# Mutating a minibinder against a class I methyltransferase

The target is a class I SAM-dependent methyltransferase from Gammaproteobacteria, or possibly one domain of it. Its site includes a helix bearing R43, V46, V50, H53 and L54, a strand running from R63 to L67, and a hydrophobic patch around I117 and V121.

Target sequence: MTHSVSPGNSSIADLVAALPEKYQPIFGHPEISDGSSRGCEDRLEVILDVVGHLRTALGRPIRVLDLGCAQGYFSLNLAARGAIVHGADFLDRNVAVCRALAEEQGFVAATFECARIEDIVGGWRLADMISSSG

The 71-residue binder starts as: EDDLSGKVILLTYDGDKKIVDKDDEDFDYEDDDIVHVAVIDEDGDLITLYFGSVEELKKVLKIILKALKKK

Predicted structure:
């Protein structure tokens, strides 16, 4: 009985309430997405169209490295549509939100880390991260 | 649209897009309206980047493009 339900809305809501700033809609939680950037939805539409085209052209799931993933809006929407996603953000509280949302949804192909973007995009780490996310 | 390898997609806040070659030094990287970037690598996989400022965008994008060229 220890895995049937995570500490539901209070756990996600508590993590989100602890954020210093909320830039994005909170995936799967419209009730706590108020005040989020509306431009994210327009940009998501473009990104989903591009990824969908790539998936069709290549015949495989697309791997995505989401640098500056914030609360995971882009990463989680991509994972919901079959992409293999790794997100990174400098703020550990953002990453905690991303991980909680991915776990809640059962997105096993969505992983997140707290890191500086500069440390990730160095040559040695970029290749490793793309490989390990697929 | 058929071959997006080596392309960079530049997005404004409202989702307007421009697609440029990653080697194009003179294109819209300096456009203050660009807040979100998607880089398509040679395998067709995606690196997305959201910035708090144009200065951060330029700094990080240069690092990414150098790393992809060396690979």
């Amino acid at each position: 009985m220890t895995h049937s339900v995570s500490p539901g809305n209070s756990s996600i809501a508590d993590l989100v309430a602890a954020l210093p700033e909320k830039y994005q809609p909170i995936f799967g939680h419209p009730e706590i997405s108020d005040g989020s950037s509306r431009g994210c939805e327009d940009r998501l539409e473009v990104i989903l169209d591009v990824v969908g085209h790539l998936r069709t052209a290549l015949g495989r799931p697309i791997r995505v490295l989401d640098l500056g993933c914030a609360q995971g809006y882009f990463s989680l929407n991509l994972a919901a549509r079959g992409a293999i996603v790794h997100g990174a953000d400098f703020l550990d509280r953002n990453v905690a939100v991303c991980r909680a949302l991915a776990e809640e949804q059962g997105f096993v192909a969505a992983t997140f880390e707290c890191a500086r973007i500069e440390d990730i995009v160095g040559g040695w780490r970029l290749a490793d991260m793309i490989s390990s996310s697929g | 649209e058929d071959d997006l390898s080596g392309k960079v997609i530049l997005l404004t806040y409202d989702g307007d897009k421009k697609i440029v070659d990653k080697d194009d030094e003179d294109f819209d990287y300096e456009d203050d309206d660009i807040v979100h970037v998607a880089v398509i690598d040679e395998d067709g996989d995606l690196i997305t980047l959201y910035f708090g400022s144009v200065e951060e965008l330029k700094k990080v994008l240069k690092i990414i493009l150098k790393a992809l060229k060396k690979k």

All structures and binding changes here are a computer model's predictions, not observations. Each variant is made from the baseline, the best design so far, and compared with it. Residues belong to the binder unless marked as the target's.

## Y13K, G44K and T48A

Is binding diminished in the variant with Y to K at position 13, G to K at 44 and T to A at 48? Yes, it is predicted to be greatly diminished.

No reliable complex emerges. In the baseline, Y13 hydrogen-bonds to target S37, T48 hydrogen-bonds to target D66, and G44 lies near target L58 and R60. Losing those bonds could hurt, as could crowding lysine into glycine's place.

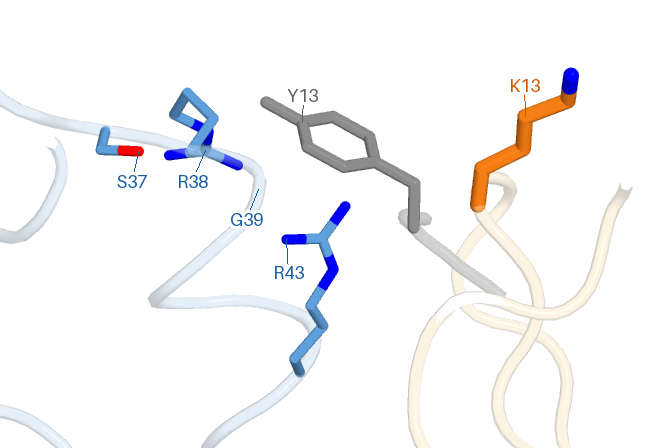
Y to K at position 13 near target S37, R38, G39 and R43, with the old side chain gray, the new one orange and target residues blue. The close-ups each come from a single predicted structure, whose polar contacts are dashed; the discussion ignores those that don't recur across predictions.

## H36M and K71G

Hypothetically, would H to M at position 36 and K to G at 71 make binding worse or better? Far worse, by prediction.

The binder's placement becomes uncertain. H36, on the third strand, hydrogen-bonds to target R43 and rests against target F74, while K71 has no lasting contact. The likelier cause is methionine, a poor substitute for that polar ring.

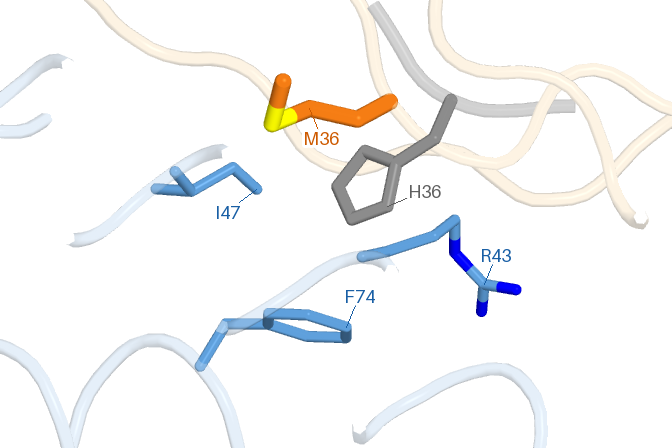
H to M at position 36, overlaid on the baseline pose, with target R43, I47 and F74.

## I9Y, T48D and L49F

Can you tell me if I to Y at position 9, T to D at 48 and L to F at 49 compromise binding? No, predicted binding is intact, and the baseline stays.

Both new rings inherit the old contacts, Y9 with target V50 and F49 with target L67. D48 keeps its backbone bonds to the target strand but puts a negative charge beside target D66, and Y50 loses its backbone bond. The contacts don't explain why this costs so little.

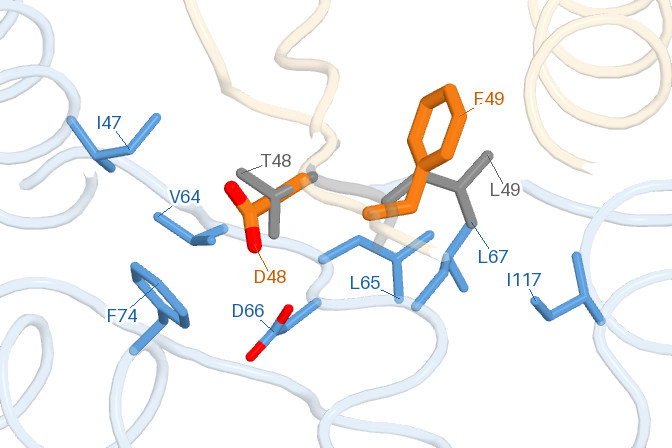
T to D at position 48 and L to F at 49, with target L65, D66 and L67.

## E1R, D14H and I40Y

Would ordering E to R at position 1, D to H at 14 and I to Y at 40 give me a better binder? No, one expected to be much worse.

The model finds no convincing arrangement. E1 has a backbone bond to target H53, D14 sits near like-charged target D42, and I40 rests on target L54. Tyrosine may be too bulky at 40, though no mutation is isolated.

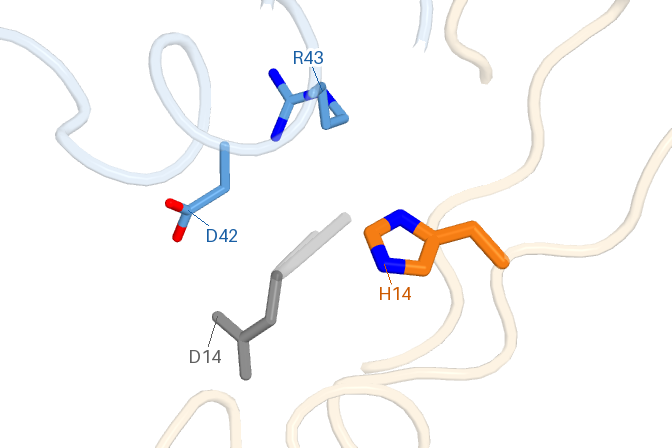
D to H at position 14, overlaid on the baseline pose, with target D42 and R43.

## S5F, L11I and Y50S

Does the variant with S to F at position 5, L to I at 11 and Y to S at 50 outperform the baseline? Yes, in predicted binding, and it becomes the baseline.

Where loop residue S5 has no stable contact, F5 reaches target L54 and L58. I11 keeps leucine's contacts with target R43, V46 and I47, and S50 keeps the backbone bond to target L67. Elsewhere, L46 gains target V51 and I64 gains target L126. Extra hydrophobic burial plausibly helps, but the three mutations share the credit.

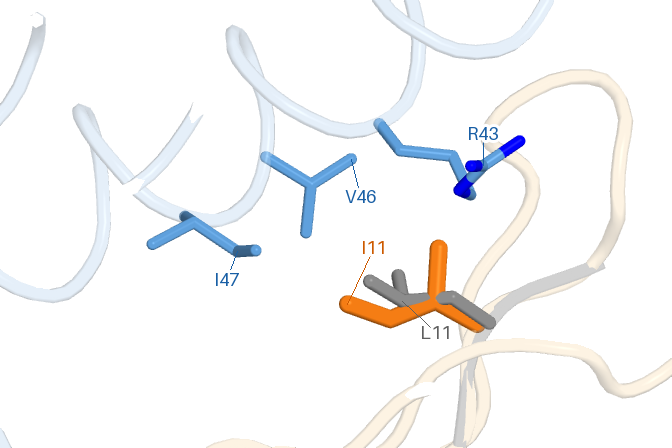
L to I at position 11, with target R43, V46 and I47.

## D2E, G44D and L46F

Is binding diminished with D to E at position 2, G to D at 44 and L to F at 46? Yes, severely, according to the prediction.

No trustworthy pose remains. L46 pairs with the target strand and fits against target V51 and V64, where a ring may be too large. This is also the second pose lost with G44 replaced, hinting that a side chain fits poorly there.

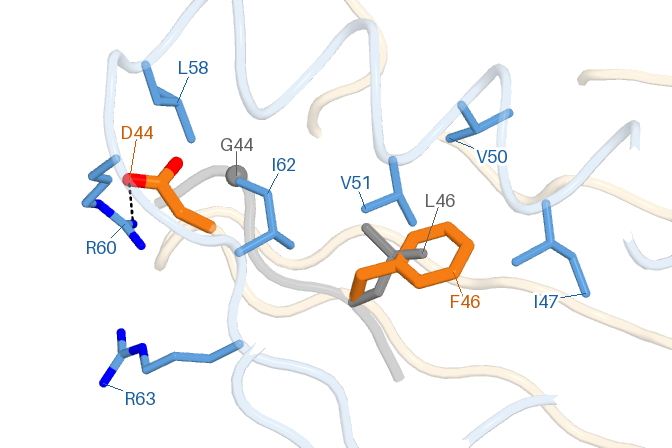
L to F at position 46 and G to D at 44, with target V50, V51, L58, R60 and R63.

## L4Y and I63M

Hypothetically, would L to Y at position 4 and I to M at 63 make binding worse or better? Neither, the model predicts, so the baseline stands.

Y4 adds target V50 to leucine's contacts with target H53 and L54. On the binder's helix, M63 keeps target V121 and adds target E118. Touching more residues need not improve a design.

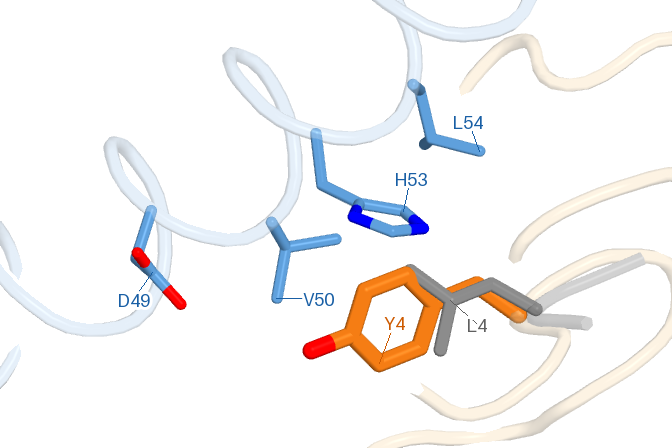
L to Y at position 4, with target V50, H53 and L54.

## F5R, I40V and S50A

Do F to R at position 5, I to V at 40 and S to A at 50 compromise binding? No, computed binding is about the same, and none is kept.

R5 only grazes target L58, V40 still meets target L54, and A50 loses the backbone bond to target L67. I64 trades target L126 for target L67. The contacts leave this tolerance unexplained, and it cautions against crediting the earlier gain to F5 alone.

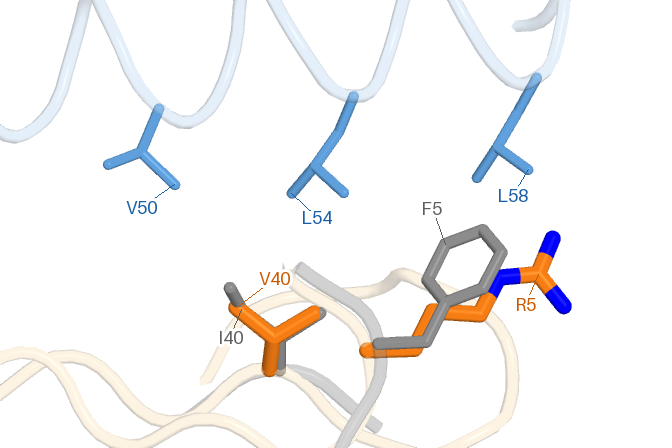
I to V at position 40 and F to R at 5, with target V50, L54 and L58.

## Y13L, I63M and I64Y

Would ordering Y to L at position 13, I to M at 63 and I to Y at 64 give me a better binder? No, a worse one is predicted.

L13 merely brushes target G39, which tyrosine lies against. M63 exchanges target V121 for target E118, and Y64 keeps target V121 but loses target L126. Since M63 was tolerated earlier, suspicion falls more on the other two mutations.

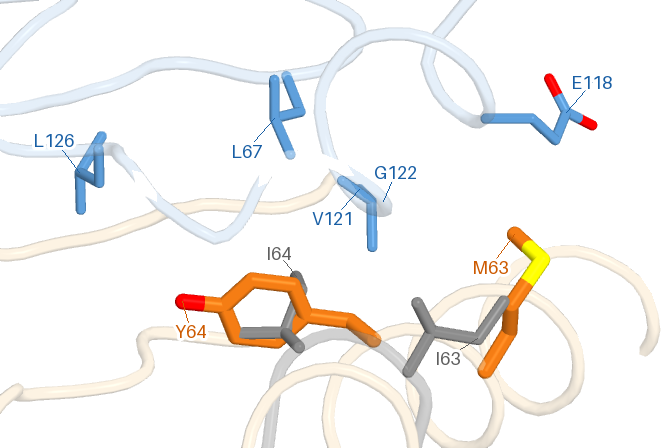
I to Y at position 64 and I to M at 63, with target E118, V121 and L126.

## G15Y and V60T

Does the variant with G to Y at position 15 and V to T at 60 outperform the baseline? No, it underperforms badly in the prediction.

The binder shifts. G15 lies near target D42, R43 and V46, yet Y15 finds no steady partner. T60 keeps target I117 but loses target V121, while K17 and V35 lose their contacts with the target helix. Either added bulk at 15 or a hydroxyl in the hydrophobic patch could be responsible.

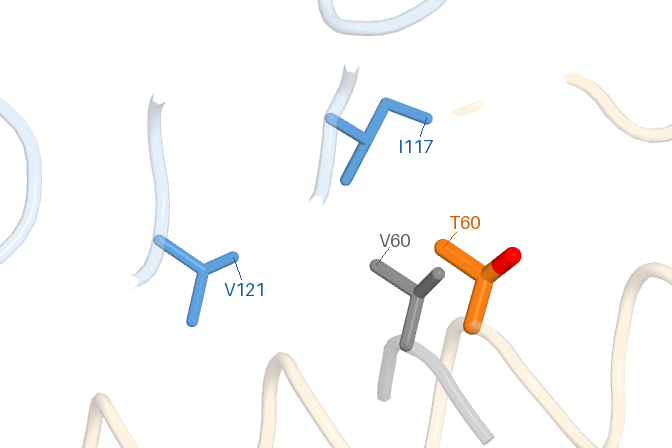
V to T at position 60, with target I117 and V121.

## Y13K, T48A and S50K

Is binding diminished with Y to K at position 13, T to A at 48 and S to K at 50? Yes, modelled binding is diminished.

Backbone pairing survives at 48 and 50, but A48 cannot hydrogen-bond to target D66 and K13 hardly reaches target G39. F5, L46 and F51 also lose hydrophobic contacts. K13 and A48 retain a pose here, which casts suspicion on K44 in the first variant, although the baselines differ.

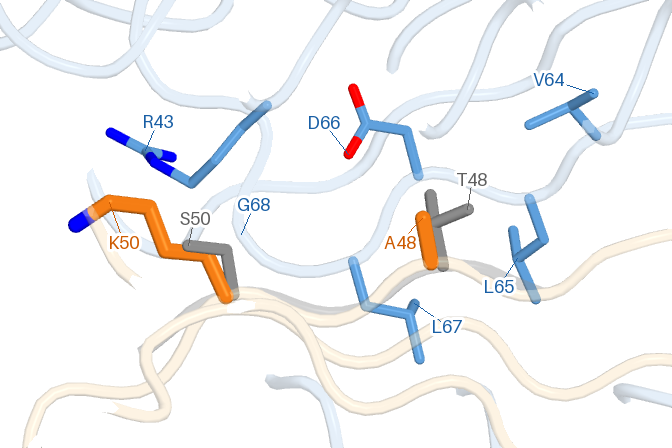
T to A at position 48 and S to K at 50, with target R43, L65, D66 and L67.

## L4Y, K17Y and L49I

Hypothetically, would L to Y at position 4, K to Y at 17 and L to I at 49 make binding worse or better? Neither, by prediction, leaving the baseline in place.

Y4 again adds target V50, Y17 takes over lysine's contact with target V46, and I49 sits more firmly on target L67. I64 loses target L126, which may offset these small gains.

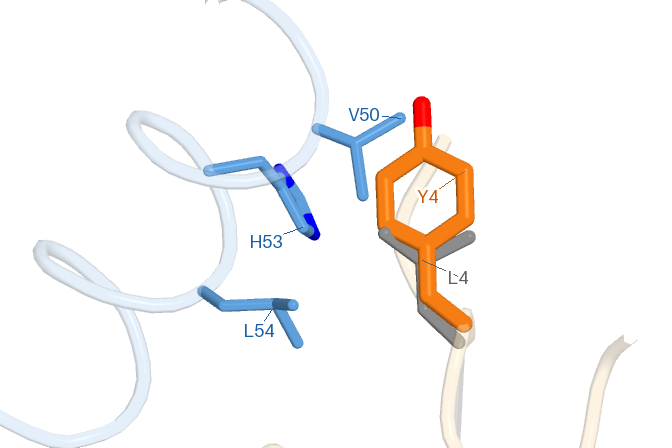
L to Y at position 4, with target V50, H53 and L54.

## L4F, D45E and L49Y

Can you tell me if L to F at position 4, D to E at 45 and L to Y at 49 compromise binding? No, it is predicted to hold level, and the baseline stays.

F4 swaps target L54 for target V50, and Y49 reaches target L67 and I117. On the fourth strand, E45 still touches target R63 but loses aspartate's hydrogen bond to its backbone and the salt bridge to target R60. Those polar links may be dispensable, or the new packing may compensate.

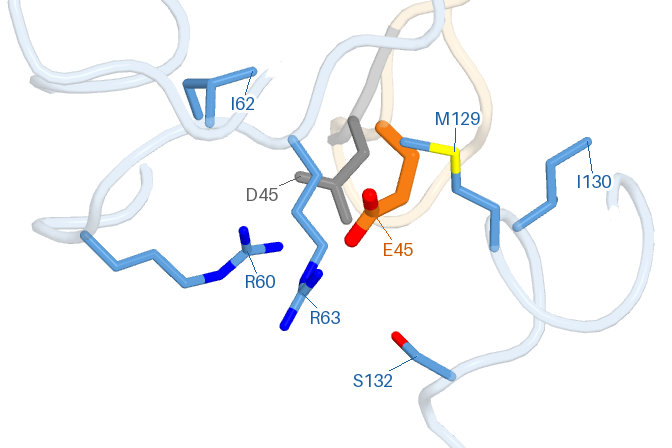
D to E at position 45, with target R60, R63 and I130.

## D2E, S50T and I64V

Would ordering D to E at position 2, S to T at 50 and I to V at 64 give me a better binder? No, a predicted equivalent, which is not adopted.

E2 and T50 preserve the bonds to target H53 and L67, understandably, as these use the binder's backbone. The shorter V64 keeps target V121 but misses target L126. Tolerance of E2 points toward positions 44 and 46 in the earlier variant containing it.

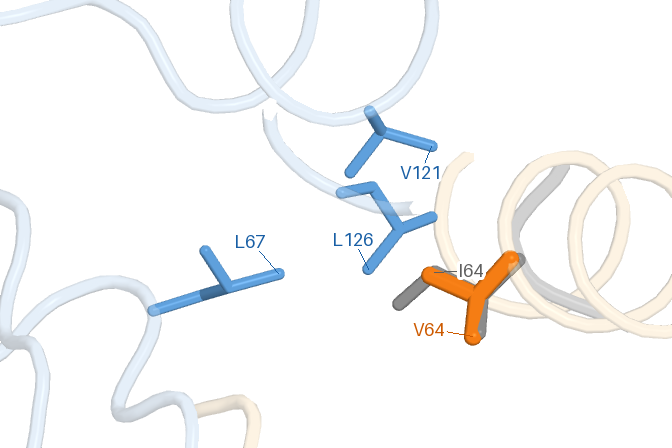
I to V at position 64, with target L67, V121 and L126.

## E1H, D45K and I63A

Does the variant with E to H at position 1, D to K at 45 and I to A at 63 outperform the baseline? No, their computed binding is alike, so nothing changes.

H1, like glutamate, skims target H53, and A63 still meets target V121. K45 gives up the salt bridge but lies along target R63 and I130. Tolerating a charge reversal suggests that packing can stand in for charge here.

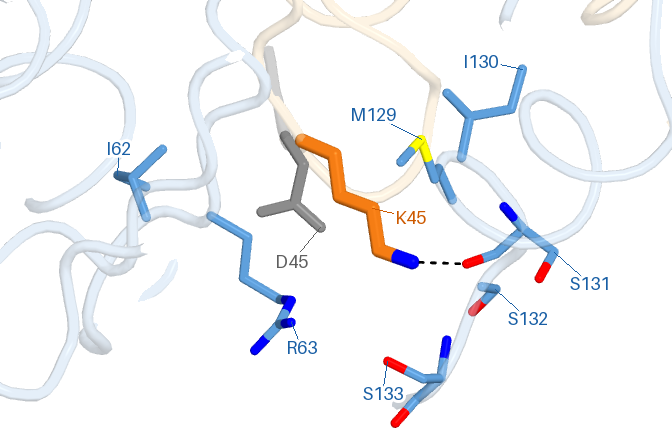
D to K at position 45, with target R63, M129 and I130.

## D14Y, G15L and I47M

Is binding diminished with D to Y at position 14, G to L at 15 and I to M at 47? Yes, a large drop is predicted.

The model cannot place this variant with confidence. D14 scarcely contacts the target, but I47 nestles among target L65, L67, L126 and I130, where methionine may fit poorly. G15 is also replaced again, so crowding beside the target helix is another candidate.

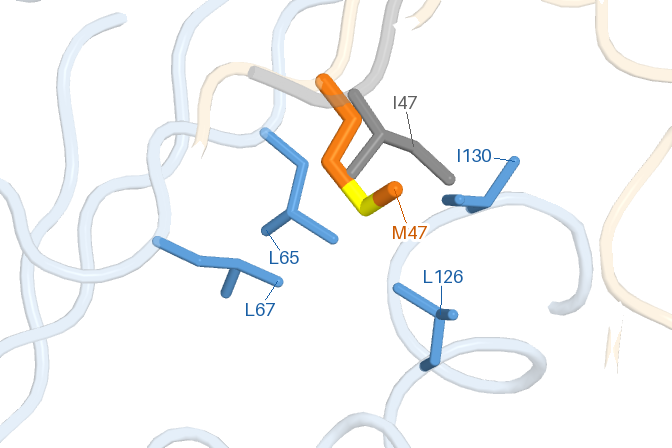
I to M at position 47, with target L65, L67, L126 and I130.

## T12N, D14K and D45F

Hypothetically, would T to N at position 12, D to K at 14 and D to F at 45 make binding worse or better? Better, the model predicts, and this becomes the baseline.

F45 trades aspartate's polar bonds for packing against target R63, L65 and I130. A ring may cover this largely hydrophobic surface better than the charged residues tried. N12 has no stable contact, and K14 only grazes target D42, though its charge now complements it. None is tested alone.

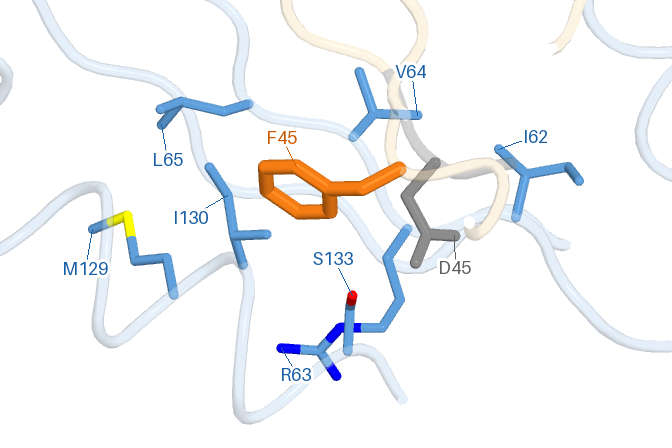
D to F at position 45, with target R63, L65, M129 and I130.

## D2H, L49M and S50Y

Do D to H at position 2, L to M at 49 and S to Y at 50 compromise binding? Yes, predicted binding is compromised.

H2 loses the backbone bond to target H53, while M49 keeps target L67. Y50 retains its backbone bond and adds contact with target R43, but neighboring F51 loses target I117. That loss also accompanied K50, so large residues at 50 may unsettle the adjoining loop.

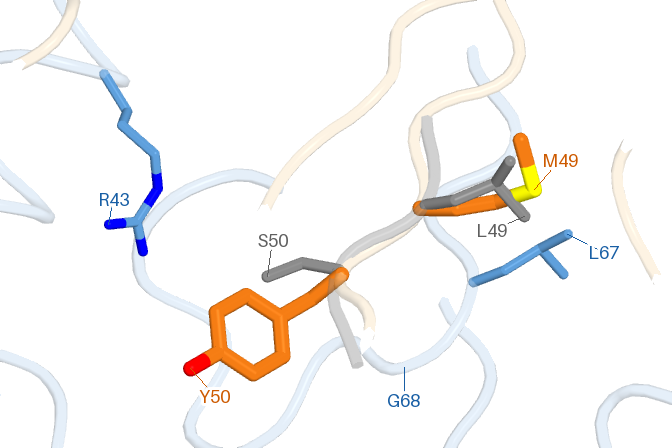
S to Y at position 50 and L to M at 49, with target R43, L67 and G68.

## E1S and L4F

Would ordering E to S at position 1 and L to F at 4 give me a better binder? Yes, a better one is predicted, and both mutations are kept.

S1 drops the backbone bond to target H53, and F4 touches target V50 and H53 just as leucine does. The gains lie elsewhere: I40 meets target V50, F51 meets target L67, and A67 meets target L126. The binder may sit more snugly, but F4 appeared earlier without a net gain, so it cannot take sole credit.

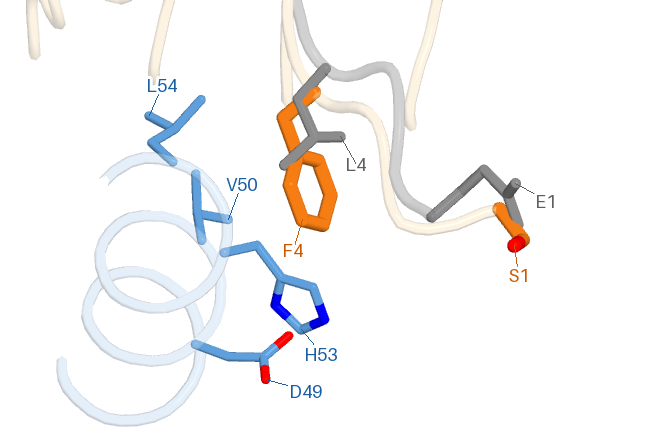
L to F at position 4 and E to S at 1, with target V50, H53 and L54.

## What this target wants from a binder

That variant is the overall best, with a confidently modelled interface and predicted binding far better than the starting design's. It carries S1, F4, F5, I11, N12, K14, F45 and S50.

Final sequence: SDDFFGKVILINYKGDKKIVDKDDEDFDYEDDDIVHVAVIDEDGFLITLSFGSVEELKKVLKIILKALKKK

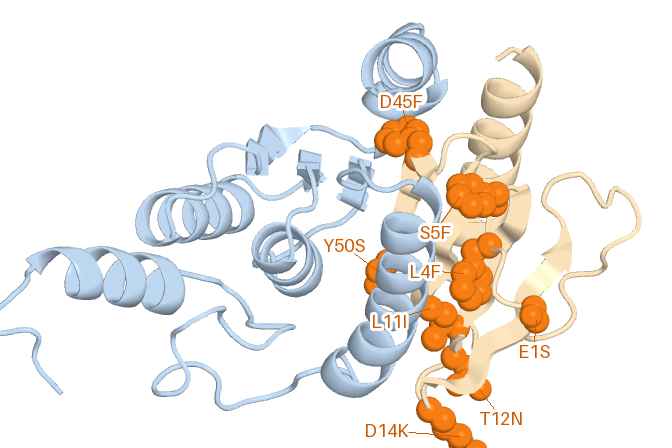
The final complex, with the target pale blue, the binder pale orange and side chains that differ from the start as orange spheres.

The predictions favor a binder strand that pairs with target R63, L65 and L67 through the backbones of positions 46, 48 and 50. Along it, they favor an aromatic ring at 45, branched hydrophobic residues at 46 and 47, and a small residue at 50. T48 supplies a hydrogen bond to target D66, while 49 accepts several hydrophobic shapes.

On one side, hydrophobic F4, F5, I9, I11 and I40 cover the target helix, H36 hydrogen-bonds to target R43, and Y13 rests on the nearby target loop. On the other, F51, V60, I63 and I64 cover target I117, V121 and L126.

The predictions favor keeping glycine at 15 and 44 and tyrosine at 13, and avoiding methionine at 36 or 47, large rings at 40, 46 or 64, and a polar residue at 60. Each warning comes from mutations made in combination, so each remains an inference.